# Fitting a helical minibinder to a Microviridae nonstructural protein

This site on a nonstructural protein from Microviridae sp. poses a mixed chemical problem: hydrophobic side chains lie beside a long loop rich in aspartates and exposed backbone. A binder must cover the former without leaving the latter short of polar partners. All structures here came from modelling, and their effects on binding were predicted rather than measured.

Target sequence: MTTRLVLCLYDKKAESYHDPFCVPALGVAFRNLADEVNRRGDGNVLFSHAGDFDLVQLGTFDPESGYLEADQPRIICSLGDLRVRDDPLPASVVSSESGKG

Starting binder: SAAARARFLAYLERLVDAMARIYDALIEDGGESEEEAEDQFERILRNHRRRVDNALRQYQQIDDGLSREEARRLLREVYEALLEKLRARQ

Predicted starting complex, target first:
Amino acid sequence: MTTRLVLCLYDKKAESYHDPFCVPALGVAFRNLADEVNRRGDGNVLFSHAGDFDLVQLGTFDPESGYLEADQPRIICSLGDLRVRDDPLPASVVSSESGKG
Amino acid sequence: SAAARARFLAYLERLVDAMARIYDALIEDGGESEEEAEDQFERILRNHRRRVDNALRQYQQIDDGLSREEARRLLREVYEALLEKLRARQ
């Protein structure tokens, strides 16, 4: 019997948090999110825009006591880190080569 | 191109750091068994290696001065950092 983690996704483009959810361990969240990030489907923003979202831990929840402990939001990872497909290089790496010419 | 190379190395270092954090999270707070956590990490690690290789290939197309030997050295440094992180956890 274990305390639950309270997690959410932060949408960096909308600058807002999605509704929080609980998991018994981070591995559950990573497995479920990796599946969504890599599942092609209509309207699946996590597939098409994974790099726009961070996985954030907000605190813990004890289901036996009902006690909810909030912590400072802590970024766990970008959902872009869970993609299996290749990414282009960031513009910051490629853009300044032509700055002199 | 020294500035561009520095930005590219910083990007690679960020990828390694992200992977190390995912490893730590999976081992410390992961699934119900260590075997399940390692299986998930190995899938992510294989994809990470492919992403790093692709990033290096892309960078070689924009940096005419980066030799094959230099590119292999950069790649080795990235993977040695990751392997060291993994060994520290076992």
């Amino acid at each position: 019997m274990t305390t639950r983690l309270v997690l959410c996704l932060y949408d960096k483009k909308a600058e807002s948090y999605h509704d929080p959810f609980c998991v018994p361990a981070l591995g559950v969240a990573f497995r479920n999110l990796a599946d969504e990030v890599n599942r092609r489907g209509d309207g699946n923003v996590l597939f098409s825009h994974a790099g726009d979202f961070d996985l954030v831990q907000l605190g813990t929840f004890d289901p036996e006591s009902g006690y909810l402990e909030a912590d400072q939001p802590r970024i766990i990872c970008s959902l872009g880190d869970l993609r299996v497909r290749d990414d282009p290089l960031p513009a910051s790496v490629v853009s300044s080569e032509s700055g002199k010419g | 191109s020294a500035a561009a190379r520095a930005r590219f190395l910083a990007y690679l270092e960020r990828l390694v750091d992200a992977m190390a954090r995912i490893y730590d999270a999976l081992i410390e707070d992961g699934g119900e068994s260590e075997e399940e956590a390692e299986d998930q990490f190995e899938r992510i690690l294989r994809n990470h290696r492919r992403r790093v290789d692709n990033a290096l290939r892309q960078y070689q197309q924009i940096d005419d001065g980066l030799s094959r030997e230099e590119a292999r050295r950069l790649l080795r440094e990235v993977y040695e950092a990751l392997l060291e992180k993994l060994r520290a956890r076992q």

Substitutions refer to the binder, and each variant was compared with its parent, the best design up to that point.

## Contacts along the target's long loop

Tyr11 to Trp with Arg51 to Val was predicted to impair binding. Tyr11 had rested on target Leu89 and Pro90, while Arg51 formed a salt bridge with target Asp87. Valine cannot pair with a carboxylate, but no reliable complex emerged to show which substitution mattered.

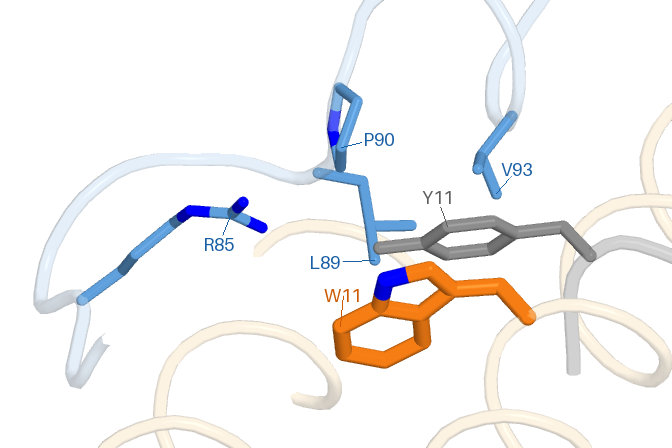
Tyr11 to Trp near target Leu89 and Pro90, with the old side chain gray, the new one orange and target residues blue. These views use one predicted model apiece and draw its polar contacts as dashes; some don't hold up in repeat predictions, and the text doesn't count them.

Ala18 to Val with Asn47 to Lys was computed to be unfavorable, leaving the placement uncertain. Ala18 had grazed target Asp81, and Asn47 lay against target Val84. Either larger side chain may have fitted poorly.

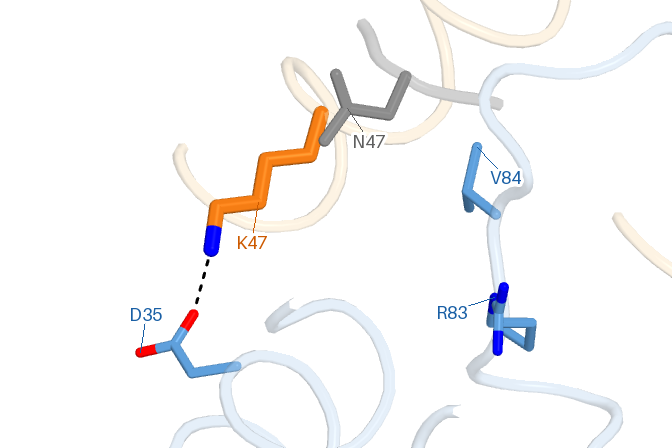
Asn47 to Lys near target Asp35, Arg83 and Val84.

## Helix 1, the connecting loop and their neighbors

Leu15 to Lys with Asp29 to Ser was predicted to improve binding. Position 15 made no persistent contact before or after. Asp29 had packed and made a backbone hydrogen bond with target Leu26, whereas serine only brushed target Leu5 and Leu26. Binder Met19 and His48 gained packing on target Asp81, but other contacts disappeared, leaving the benefit without a clear explanation. This variant became the parent.

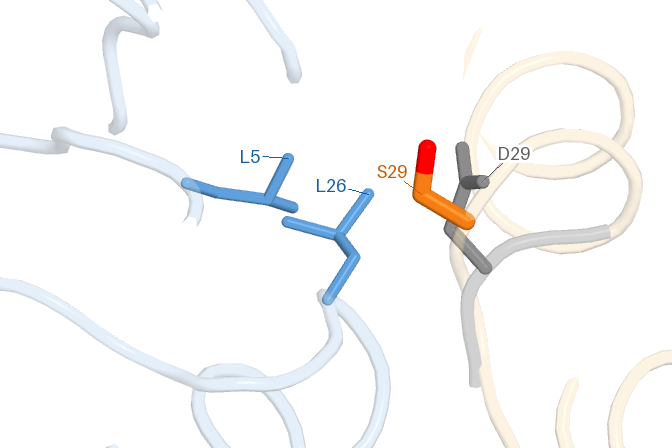
Asp29 to Ser beside target Leu5 and Leu26.

Combining Phe8 to Lys, Arg21 to Tyr, Arg50 to Gln and Tyr59 to Trp gave a much weaker expected binder, with no dependable pose. Phe8 and Arg21 had made only marginal contacts. Arg50's salt bridge with target Asp86 was impossible for glutamine, and tryptophan may have disturbed Tyr59's fit against target Leu89 and Val94.

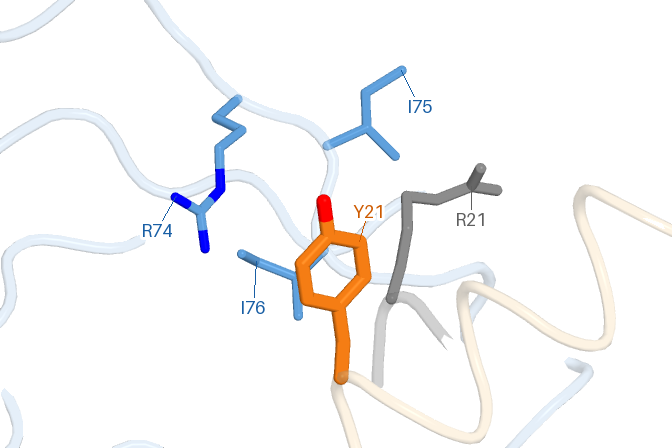
Arg21 to Tyr near target Arg74, Ile75 and Ile76.

Gly31 to Arg with Glu32 to Asp was computed to be favorable, and both were kept. Glycine had scarcely reached target Ala25; arginine packed on target Leu5 and Ala25 and hydrogen-bonded to target Thr3. Where glutamate had lacked a steady partner, aspartate bonded to the backbone of target Leu26 and Gly27. Together they probably anchored the binder's loop.

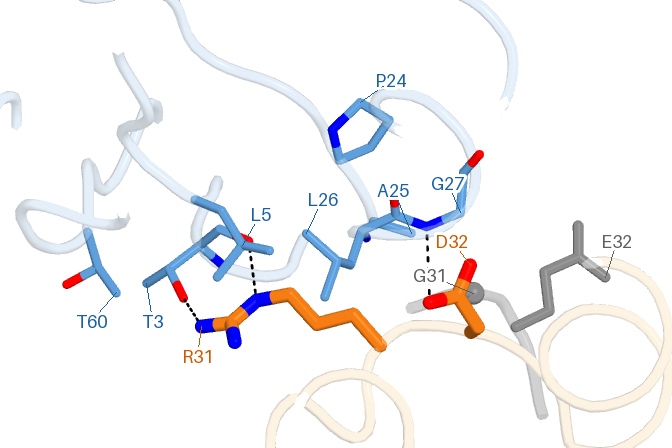
Gly31 to Arg and Glu32 to Asp near target Thr3, Leu5 and Ala25 through Gly27, with the old binder superimposed on the new pose.

Arg50 to Lys with Ile62 to Leu was predicted to impair binding severely. Arg50 had only skimmed target Val84, while Ile62 packed on target Val94. Charge and hydrophobicity were conserved, so shape may have mattered, though the variant could not be placed reliably.

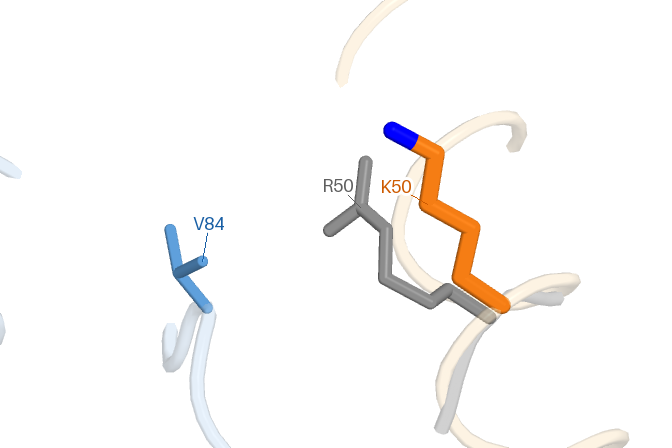
Arg50 to Lys beside target Val84, superimposed on the parent's pose.

Arg21 to Glu, Ala25 to Val, Asp32 to Glu and Ile62 to Met together were computed to be highly unfavorable, and yielded no trustworthy complex. Ala25 had packed on target Ile76, perhaps with little room to spare. Lengthening Asp32 could also have displaced its carboxylate from the target backbone.

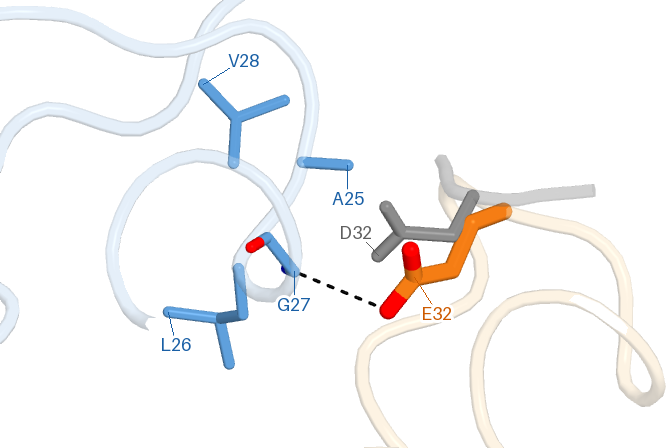
Asp32 to Glu beside target Ala25 through Val28.

## Helix 2 and the hydrophobic patches

The variant with Arg21 to Met, Ala25 to Leu, Arg51 to Asn and Tyr59 to Met was expected to be a far weaker binder. Its pose was unresolved. Arg51 had bonded to the backbone of target Asp81 and Arg83 and paired with target Asp87. Short, neutral asparagine seems unlikely to replace that network, although the other substitutions may have contributed.

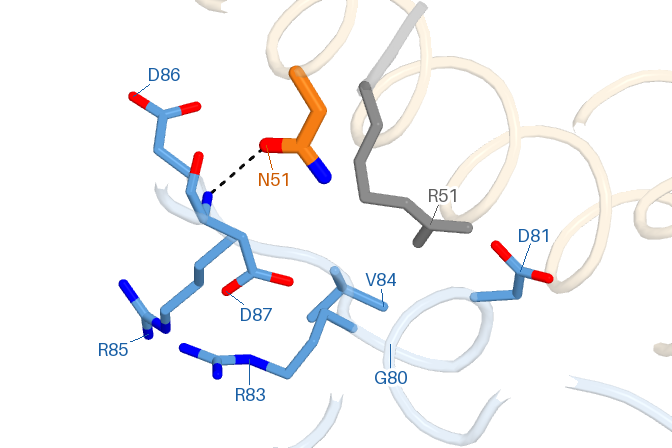
Arg51 to Asn near target Asp81 and Arg83 through Asp87.

Ile22 to Met with Arg50 to Lys was predicted to impair binding sharply. Methionine retained packing on target Phe30 and Cys77 but exchanged target Asp81 for Leu82, and position 50 lost its faint contact. Binder Ile44 left target Leu82, and binder Arg31 lost its bond to the target Thr3 backbone, suggesting a wider disturbance.

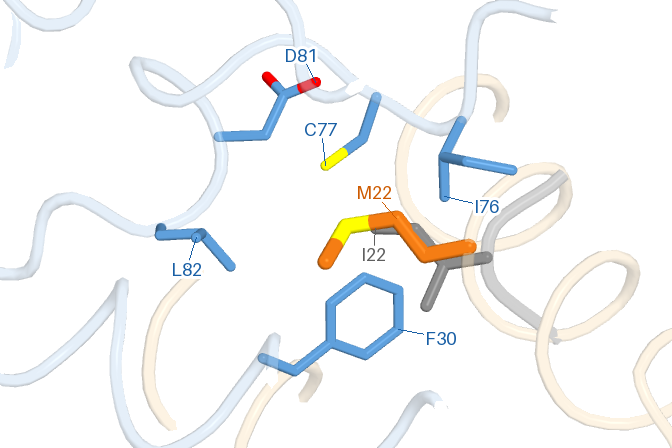
Ile22 to Met among target Phe30, Cys77, Asp81 and Leu82.

Tyr11 to Arg with Arg21 to Ile was computed to be strongly unfavorable, without a convincing pose. Tyr11 had packed against and hydrogen-bonded to target Asp87. Arginine offered a complementary charge, but perhaps not the ring's shape; the loss of Arg21 was another possible cause.

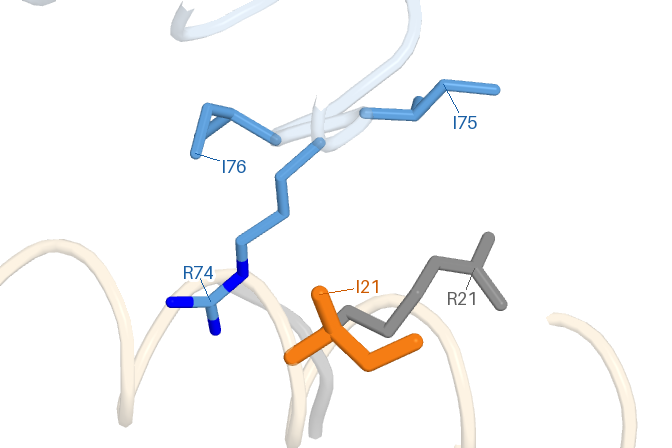
Arg21 to Ile near target Arg74 through Ile76, superimposed on the parent's pose.

For Arg21 to Leu with Ile62 to Met, the prediction was a much weaker binder. The pose shifted: position 21 moved from the edge of target Ile76 onto target Phe30, while position 62 lost target Val94. A new hydrophobic contact thus did not ensure a better interface.

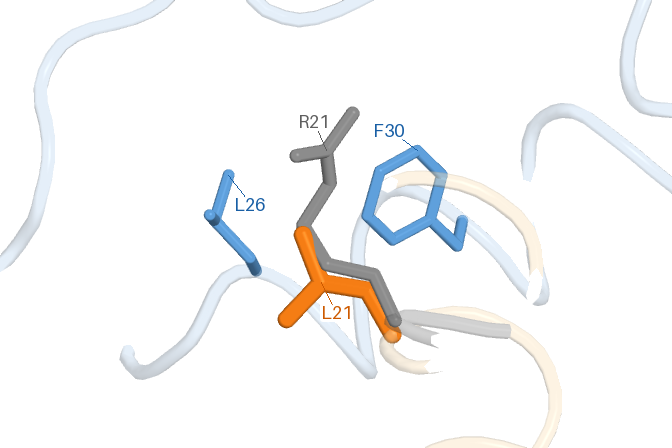
Arg21 to Leu near target Leu26 and Phe30, with the old binder superimposed on the new pose.

## Polar contacts and the packing around them

Lys15 to Arg with Asp32 to Leu was predicted to impair binding greatly, and no secure pose was found. In this parent, Lys15 paired with target Asp87. Arginine preserved that charge, but leucine's side chain could not accept hydrogen bonds from the target backbone, a plausible cost.

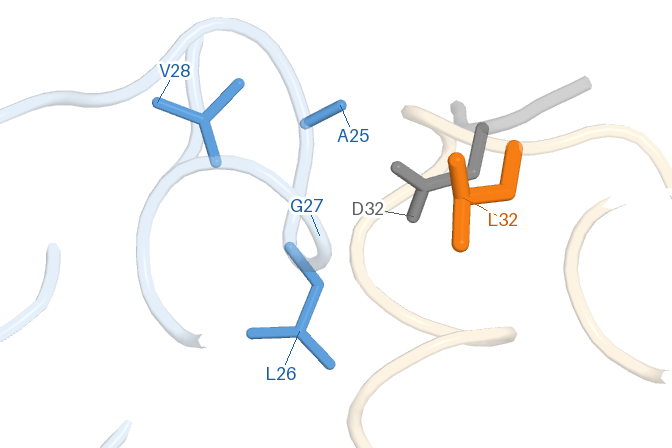
Asp32 to Leu beside target Ala25 through Val28, superimposed on the parent's pose.

Ala4 to Gln, Ala20 to Ile, Gln40 to Thr and Asn54 to Asp were together computed to be highly favorable, and all were carried forward. Gln4 reached the backbone of target Val93 and Val94, which alanine had not contacted, while position 20 still lacked a steady partner. Position 40 moved from target Gly27 to pack on target Phe30 and Arg31, hydrogen-bonding to the latter. Asp54 bonded to the backbone of target Asp86, whose side chain had partnered Asn54. Binder Tyr11 and Lys15 now engaged that aspartate, possibly offsetting the adjacent negative charge. No single substitution could be credited.

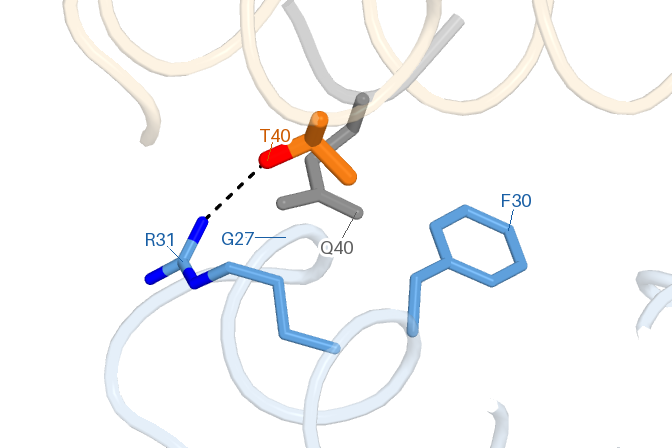
Gln40 to Thr near target Gly27, Phe30 and Arg31.

A far weaker binder was expected from Tyr11 to Trp with Ala25 to Asp. Tryptophan kept target Pro90 but lost packing on target Leu89 and tyrosine's hydrogen bond to target Asp86. Asp25 gained a salt bridge with target Arg74. However, binder Lys15 left target Asp86 as binder Asp54 came close to it, probably exposing a repulsion.

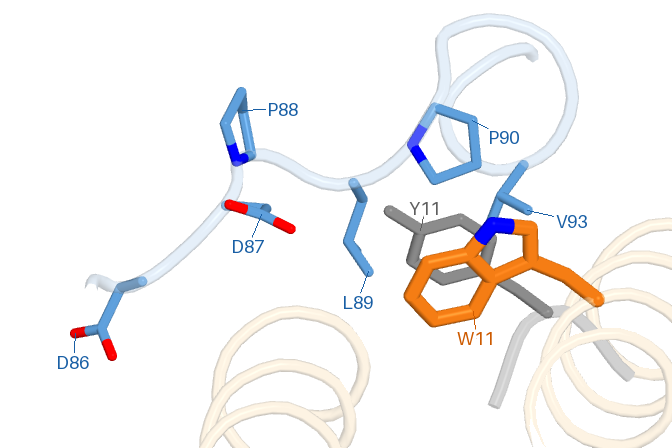
Tyr11 to Trp beside target Asp86, Leu89 and Pro90.

Ile22 to Phe with Asn47 to Asp was computed to be very unfavorable, with no well-defined complex. Phenylalanine may have fitted poorly where isoleucine met target Phe30 and Cys77. Asn47 had bonded to the backbone of target Leu82, and aspartate lacks its hydrogen-donating amide.

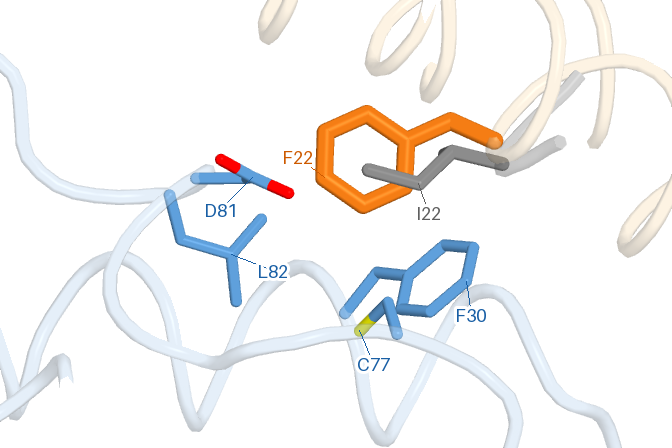
Ile22 to Phe among target Phe30, Cys77, Asp81 and Leu82.

Ile44 to Leu with Arg50 to Lys was predicted to impair binding. Position 44 still packed on target Phe30 and Leu82, and position 50 on target Val84. Binder Met19 lost target Asp81 while Gln4 gained a bond to target Ser95, so the contacts offered little explanation.

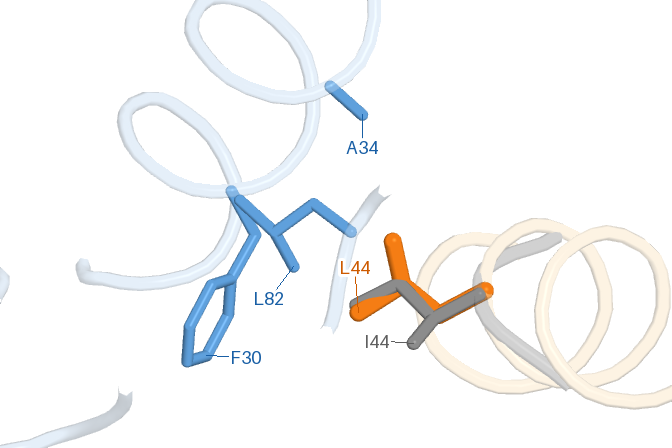
Ile44 to Leu near target Phe30, Ala34 and Leu82.

## The interface as a whole

The best design combined Gln4, Lys15, Ile20, Ser29, Arg31, Asp32, Thr40 and Asp54. It had a confidently modelled interface and was expected to be a much stronger binder than the starting design.

Final binder: SAAQRARFLAYLERKVDAMIRIYDALIESGRDSEEEAEDTFERILRNHRRRVDDALRQYQQIDDGLSREEARRLLREVYEALLEKLRARQ

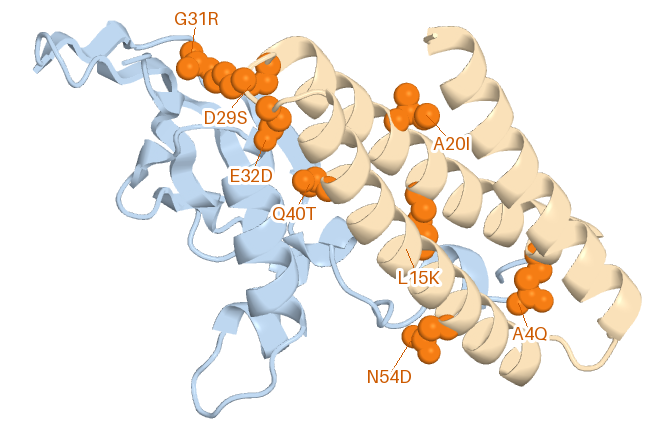
The whole final complex, with the target pale blue, the binder pale orange and side chains that differ from the start as orange spheres.

The predictions favored hydrophobic cover in two places: binder Ile22, Leu26 and Ile44 around target Phe30, and binder Phe8, Tyr11, Tyr59 and Ile62 along target Leu89 to Val94. Between them, the target's acidic stretch suited hydrogen-bond donors and positive charges, supplied by binder Tyr11, Lys15, Asn47 and Arg51. Polar groups of suitable reach, at binder Gln4, Arg31, Asp32, Thr40 and Asp54, secured target backbone and polar side chains.

The predictions argued against enlarging Ala25, reshaping the interface isoleucines, replacing Tyr11, or altering Asp32 and the arginines at 21, 50 and 51. These substitutions were always tested alongside others, so each caution remains tentative, but even conservative exchanges deserved care on this surface.